Biochemist: What surface of this DUF861 domain-containing protein, from Rhodanobacteraceae, does the nanobody cover? Both chains are numbered sequentially.

Target: MPNTLNFANNSVEPETDHPRPDRLLKGNPKRTTWLHYQNPTGEVFAGVWSCEVGAWRIEMGEREDEHFFVTEGACVLTGDDGTAVSCKAGESLVIPAGFKGVFEVTEPLTKHFMIVDRAG

Starting nanobody: QVQLQESGGGLVQAGGSLRLSCTYSGQIYPLMIIGWFRQAPGKERETVATIIVSRGTTQYADAVKGRFTISRDNAKDTVYLEMNSLKPEDTAVYYCASWSIGGFGGLERNWGQGTQVTVSS

Backbone model:
């Protein structure tokens, strides 16, 4: 029986990075990831993420969806079709499989996320 | 993109040991995980062990804890899986994979071609 996991009771060391230079559009925001959960097949990832103000291009895999809930800050997702959707503290967003566009952090952001990348 | 090549698989008696190697090259993402996965015939692929390349932080599946060790040699751009006290249940094709973590859009997952490990009784 796999156990349930409360992030508050799970100590993980964070890792930091920056957007790839070839995708970067504004700033050079530091991103910090606490990866709390990875399922046994390597398809499901969950944790907490924070990011400084900035913007970069994202491209979701054809089988890769992300849900996140923002606890602090704000962001805007703008698709290649020009449609912009904002998300701020207290709100959730889904980035669906195949999405291509820009992820912009407009206020220093913290989000709780789950990413599903289906292998089959 | 990251390229991955496994080596070190083979046939071994139960109780024996093997070391698998995963050599990676190409564009190295700053927050990169390398993991070993395995798939036995008719079963789902499962995570065996993972390592965060920059920090050396590791995780292991319960079935291999205490028997397998994942490690890195950043000078050789290589991740190892030391497999000890092998059991017939460990028989599978072993894959290495790389990805990045974070809620930013795209895990950028890459897979090696796999290497067969067969543990005979």
């Amino acid at each position: 029986m796999p156990n349930t996991l409360n992030f508050a009771n799970n100590s993980v060391e964070p890792e930091t990075d920056h957007p790839r230079p070839d995708r970067l559009l504004k700033g050079n925001p530091k991103r910090t990831t606490w990866l709390h959960y990875q399922n046994p097949t390597g398809e499901v990832f969950a944790g907490v993420w924070s990011c400084e103000v900035g913007a970069w291009r994202i491209e979701m895999g054809e089988r890769e969806d992300e849900h996140f809930f923002v606890t602090e800050g704000a962001c805007v997702l703008t698709g290649d079709d020009g449609t912009a959707v904002s998300c701020k503290a207290g709100e959730s967003l889904v980035i669906p499989a195949g999405f291509k566009g820009v992820f912009e952090v407009t206020e220093p952001l913290t989000k709780h996320f789950m990413i599903v990348d289906r292998a089959g | 993109q990251v390229q991955l090549q496994e080596s070190g698989g083979g046939l071994v008696q139960a109780g024996g040991s093997l070391r698998l190697s995963c050599t990676y090259s190409g564009q190295i993402y700053p927050l990169m995980i390398i993991g070993w996965f395995r798939q036995a015939p008719g079963k789902e692929r499962e995570t065996v062990a993972t390592i965060i390349v920059s920090r050396g932080t590791t995780q292991y599946a319960d079935a291999v804890k205490g028997r397998f060790t994942i490690s890195r040699d950043n000078a050789k751009d290589t991740v190892y899986l030391e497999m000890n006290s092998l059991k017939p249940e460990d028989t599978a094709v072993y894959y290495c994979a790389s990805w990045s973590i974070g809620g930013f859009g795209g895990l950028e997952r890459n897979w090696g071609q796999g290497t067969q490990v067969t543990v005979s009784s």

Structural biologist: It covers strands bearing the target's L35, F45, W49 and W56, bordered by charged residues such as E15, R20 and E64. The structures are modeled, so every binding effect is a prediction.

Biochemist: What happens with L31->Y in CDR1 and G106->K in CDR3?

Structural biologist: Predicted affinity is lower. L31 lies against target E15 and D17, and G106's backbone hydrogen-bonds to target E64. The variant has no reliable pose to explain the drop.

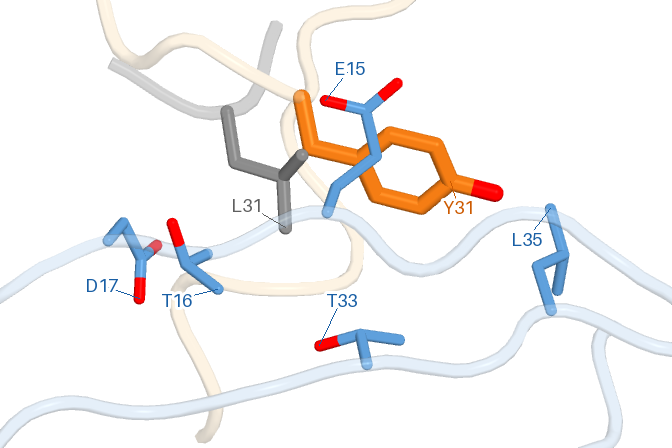
L31->Y near target E15 and D17, with the old side chain gray, the new orange and target residues blue. Only one of the repeated predictions is pictured each time, with dashes for its possible hydrogen bonds; some don't hold up in repeat predictions, and the text doesn't count them.

Biochemist: And Y29->E in CDR1?

Structural biologist: That lowers predicted affinity. Tyrosine rests on target R20. Glutamate might pair with that arginine, but no dependable pose emerges.

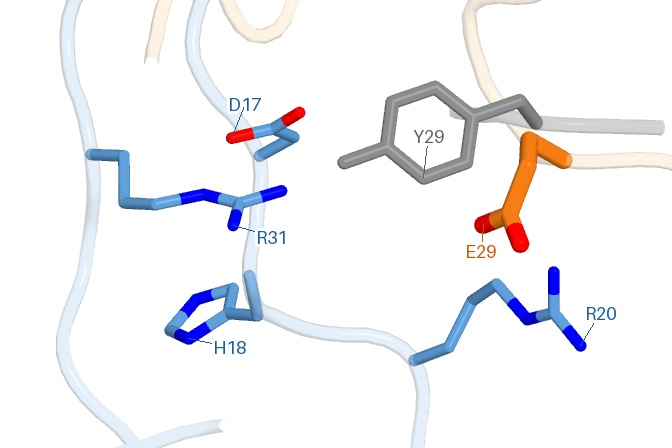
Y29->E near target D17 and R20.

Biochemist: L31->R with S54->Y in CDR2?

Structural biologist: Predicted affinity is much lower. Both substitutions add bulk near target E15, which S54 only grazes, but the pose is too uncertain to blame either.

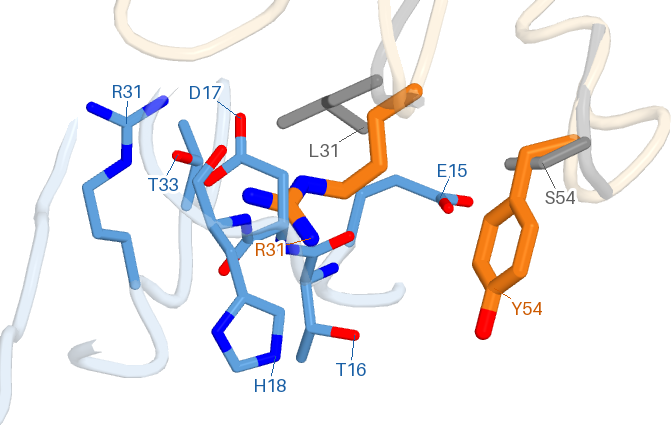
L31->R and S54->Y, overlaid on the earlier pose, near target E15 and D17.

Biochemist: What about I101->P and F104->D in CDR3?

Structural biologist: Predicted affinity is much higher, making this the reference. Proline keeps isoleucine's contact with target L35 and trades T33 for F45. Aspartate stays against target W49 and W56, adding a hydrogen bond to W56 and a salt bridge to R31. Loop stiffening or the polar bonds could contribute; this trial cannot separate them.

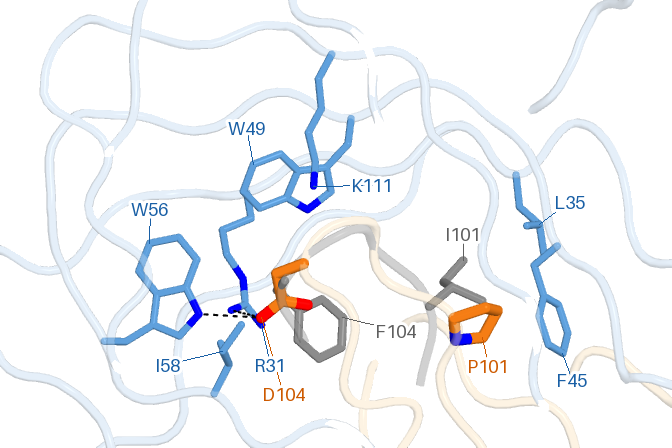
I101->P and F104->D among target R31, L35, F45, W49 and W56.

Biochemist: Staying in CDR3, G103->R and L107->I?

Structural biologist: They leave predicted affinity much lower. Glycine's backbone bonds to target K111; arginine instead pairs with D17 but approaches the positive R31. Isoleucine loses leucine's contacts with target F45, E64, I115 and D117, and the nanobody shifts.

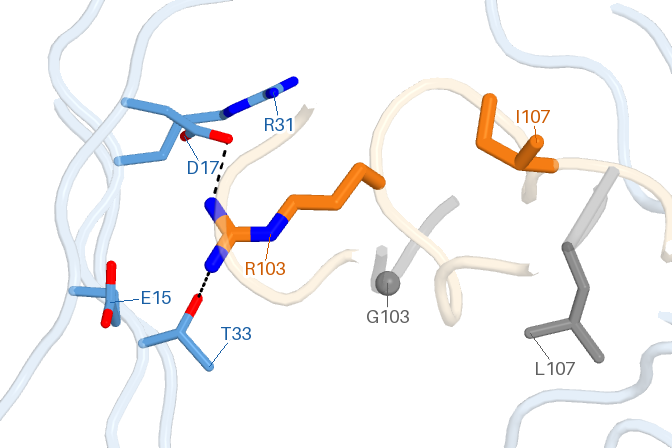
G103->R and L107->I near target D17 and R31, with the old binder overlaid on the new pose.

Biochemist: S54->D with R109->I in CDR3?

Structural biologist: Again, predicted affinity is much lower, with no trustworthy pose. In the reference, S54 hydrogen-bonds to target E15, which aspartate might repel. R109 bonds to the target's G42 backbone and pairs with D117, which isoleucine's side chain cannot do.

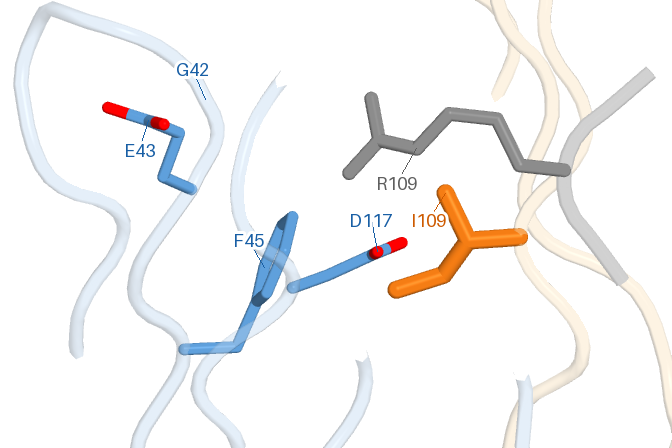
R109->I near target G42 and D117.

Biochemist: And S54->F alone?

Structural biologist: Predicted affinity is higher, so it joins the reference. Phenylalanine gives up the bond to target E15 and finds no stable partner, while the nanobody's Y29 gains contact with target D17. These contacts don't clearly explain the improvement.

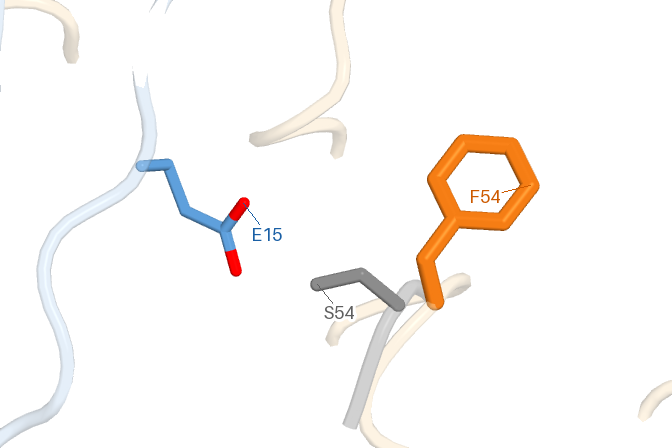
S54->F near target E15.

Biochemist: How do L31->H and D104->S fare?

Structural biologist: Predicted affinity ends up much lower. Leucine now touches target E15, T33 and L35; histidine keeps only L35. Serine loses the salt bridge to target R31 and the bond to W56, and the pose moves.

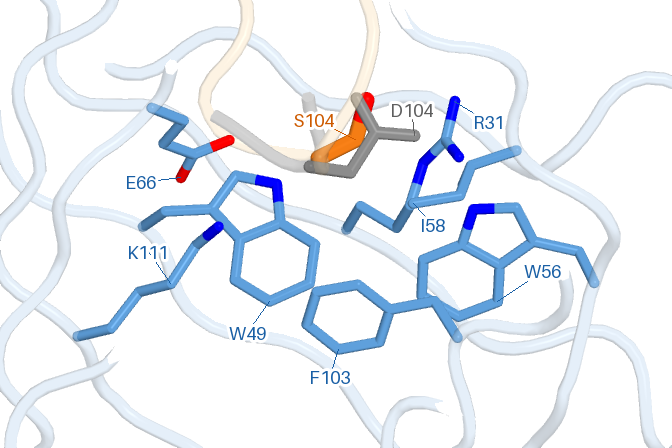
D104->S near target R31, W49 and W56.

Biochemist: Y29->W with G102->L in CDR3?

Structural biologist: This pair has much lower predicted affinity. Tryptophan keeps target R20 but loses D17. Leucine meets target T33, F113 and I115, at the expense of glycine's backbone bonds to T33 and W49. The pose shifts, perhaps to accommodate the bulk.

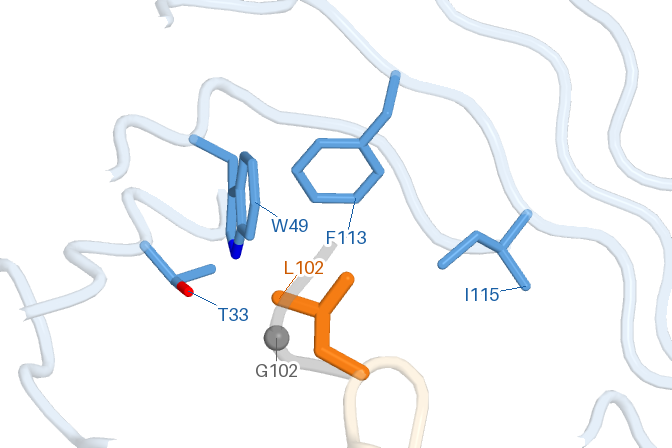
G102->L among target T33, W49, F113 and I115.

Biochemist: L31->H with G103->S?

Structural biologist: Predicted affinity is much lower. Leucine's packing and glycine's backbone bond to target K111 are both at stake, but no credible pose shows their fate.

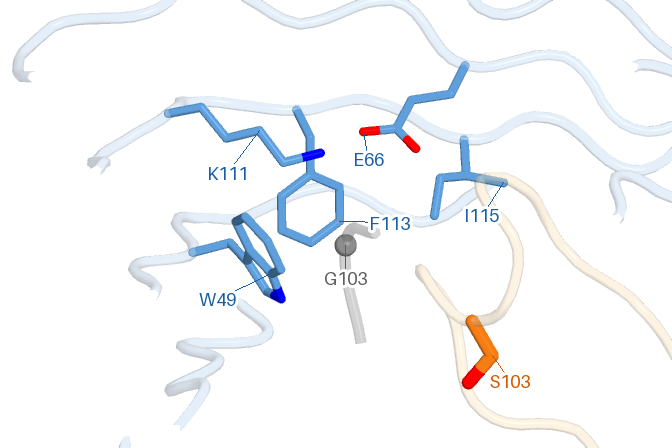
G103->S, overlaid on the earlier pose, near target W49 and K111.

Biochemist: What do W99->K and P101->V do in CDR3?

Structural biologist: Predicted affinity comes out lower. Lysine retains target F45 and exchanges tryptophan's hydrogen bond to Q38 for salt bridges with E64 and D117. Valine keeps target F45 but trades L35 for F113. The nanobody's G103 and D104 also lose bonds, possibly because the loop settles differently without proline.

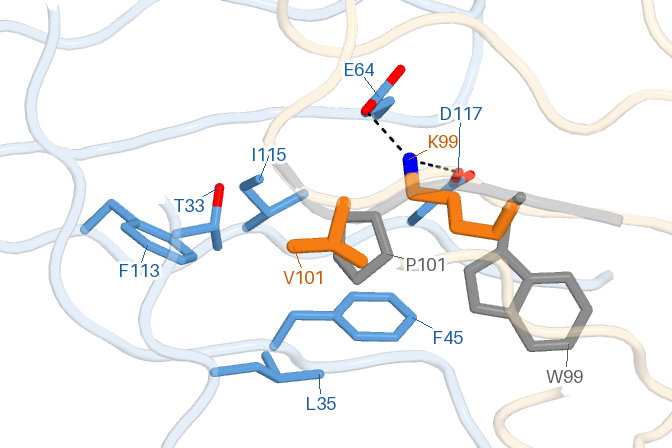
W99->K and P101->V near target L35, F45, E64 and D117.

Biochemist: L31->H with G105->V in CDR3?

Structural biologist: The result is much lower predicted affinity, without a convincing pose. G105's backbone bonds to target E66, and branched valine might hinder that geometry, though histidine could equally be responsible.

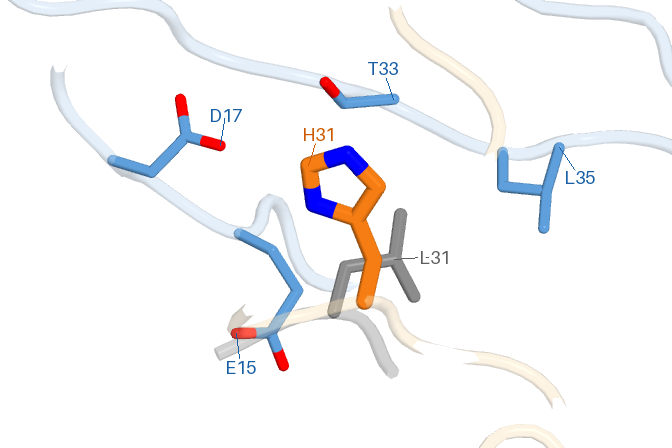
L31->H near target E15, T33 and L35.

Biochemist: G103->S with G106->D?

Structural biologist: Predicted affinity is lower. Serine's backbone bonds to target R31 instead of K111. Position 106 leaves target E64, with aspartate bonding to R20 and R23, touching W56 and pairing with R31. An acid suits those arginines, although the nanobody's D104 loses its own R31 bridge.

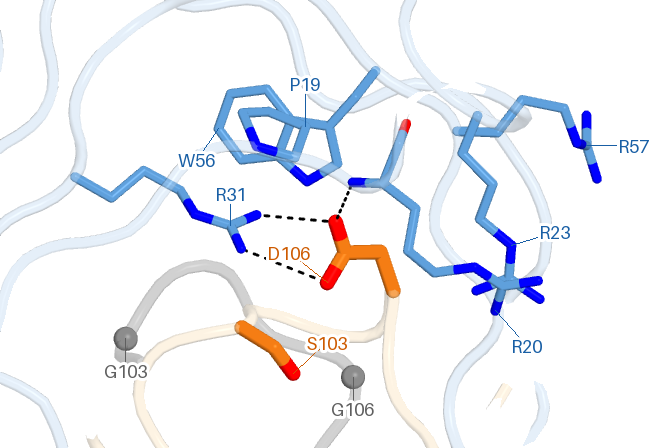
G106->D and G103->S near target R20, R23 and R31, with the old binder overlaid on the new pose.

Biochemist: L31->H with W99->K?

Structural biologist: Together they give much lower predicted affinity. In a shifted pose, histidine bonds to target Q38 but loses E15 and T33. Lysine keeps target F45 and pairs with D117, but misses E64.

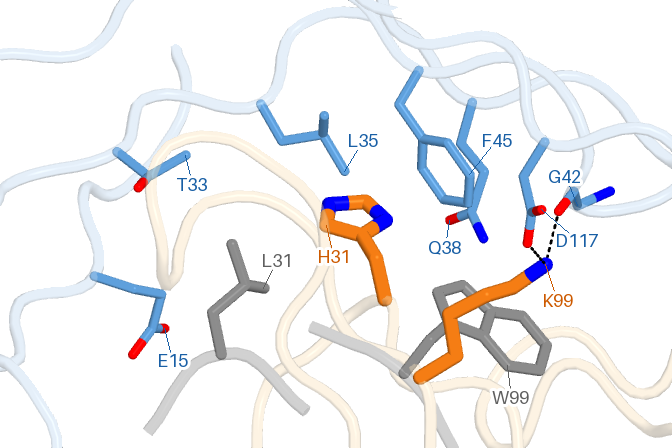
W99->K and L31->H near target L35, Q38, F45 and D117.

Biochemist: What about G103->S by itself?

Structural biologist: That suffices to make predicted affinity much lower. Serine bonds to target D17 in place of glycine's link to K111, and the nanobody's D104 leaves target W49. The loop probably needs glycine's backbone freedom. The milder drop alongside G106->D suggests that aspartate partly compensates.

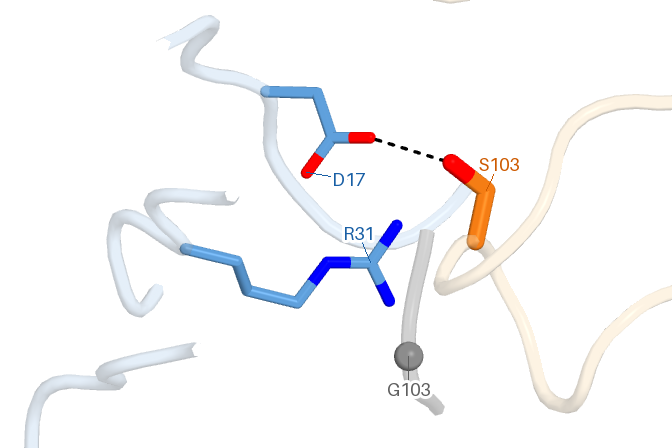
G103->S near target D17 and R31, with the old binder overlaid on the new pose.

Biochemist: And D104->S by itself?

Structural biologist: Predicted affinity is essentially unchanged, and the reference stays. Serine loses target R31 and W56, keeps W49 and bonds to K111. Aspartate's charge therefore seems dispensable, which implicates L31->H in their joint decline.

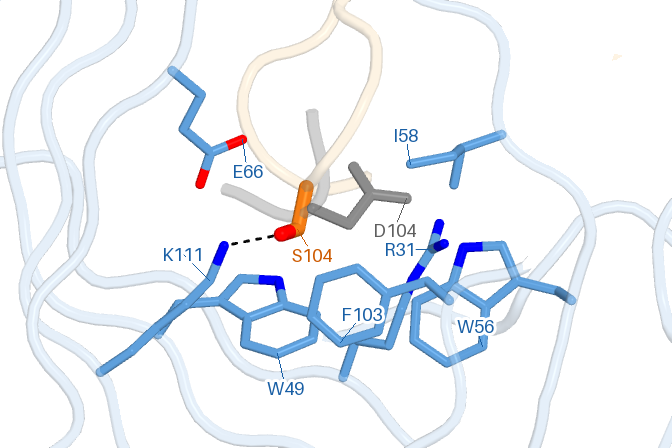
D104->S near target R31, W49 and K111.

Biochemist: W99->K with G106->D?

Structural biologist: Predicted affinity is higher, and both enter the reference. The pose shifts, with lysine lying on target F45 and bridging to E64 and D117, while aspartate engages R20, R23 and R31. That charge matching plausibly outweighs the bonds the nanobody's D104 loses to target R31 and W56. Neither substitution appears alone, so the gain belongs to the pair.

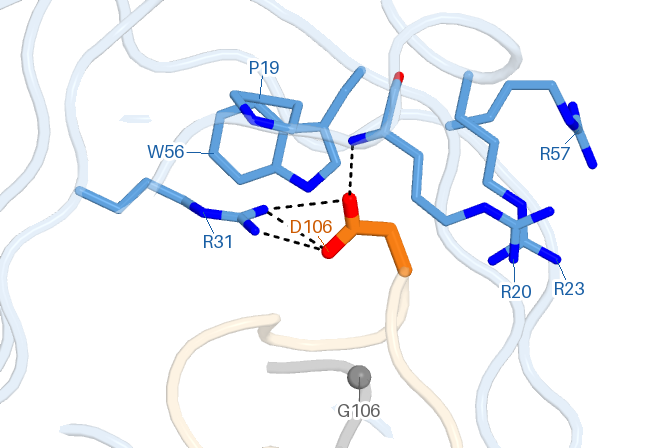
G106->D near target R20, R23 and R31, with the old binder overlaid on the new pose.

Biochemist: Which design is best overall?

Structural biologist: This one, carrying S54->F, W99->K, I101->P, F104->D and G106->D. Its predicted affinity is much higher than the starting nanobody's, and its interface is modeled with confidence.

Final nanobody: QVQLQESGGGLVQAGGSLRLSCTYSGQIYPLMIIGWFRQAPGKERETVATIIVFRGTTQYADAVKGRFTISRDNAKDTVYLEMNSLKPEDTAVYYCASKSPGGDGDLERNWGQGTQVTVSS

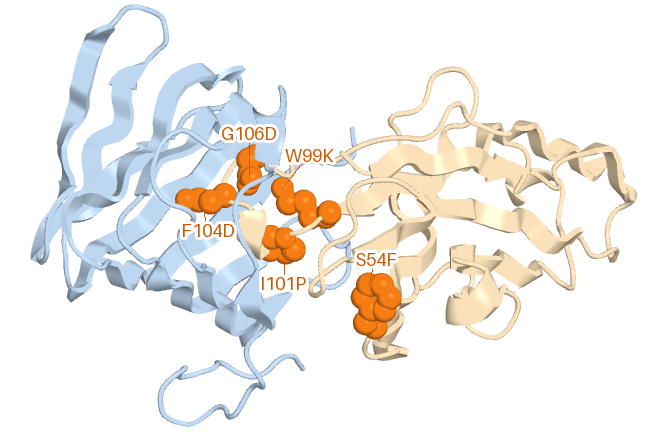
The whole final complex, with the target pale blue, the binder pale orange and side chains that differ from the start as orange spheres.

Biochemist: So what does this target want from a binder?

Structural biologist: The predictions favor compact nonpolar side chains, L31 and P101, over the target's L35 and F45, with Y29 beside target D17 and R20. They favor matched charges: K99 and R109 at the target's E64 and D117 patch, D106 and E108 at its arginine cluster, and R55 at its E15. Position 104 accepts a small polar residue against target W49, and phenylalanine helps at 54 for unclear reasons.

They also favor glycine at 103, and less certainly at 102 and 105, where the backbone bonds to the target. Avoid side chains there, and avoid histidine, tyrosine or arginine at 31, although the evidence for that position comes entirely from paired substitutions.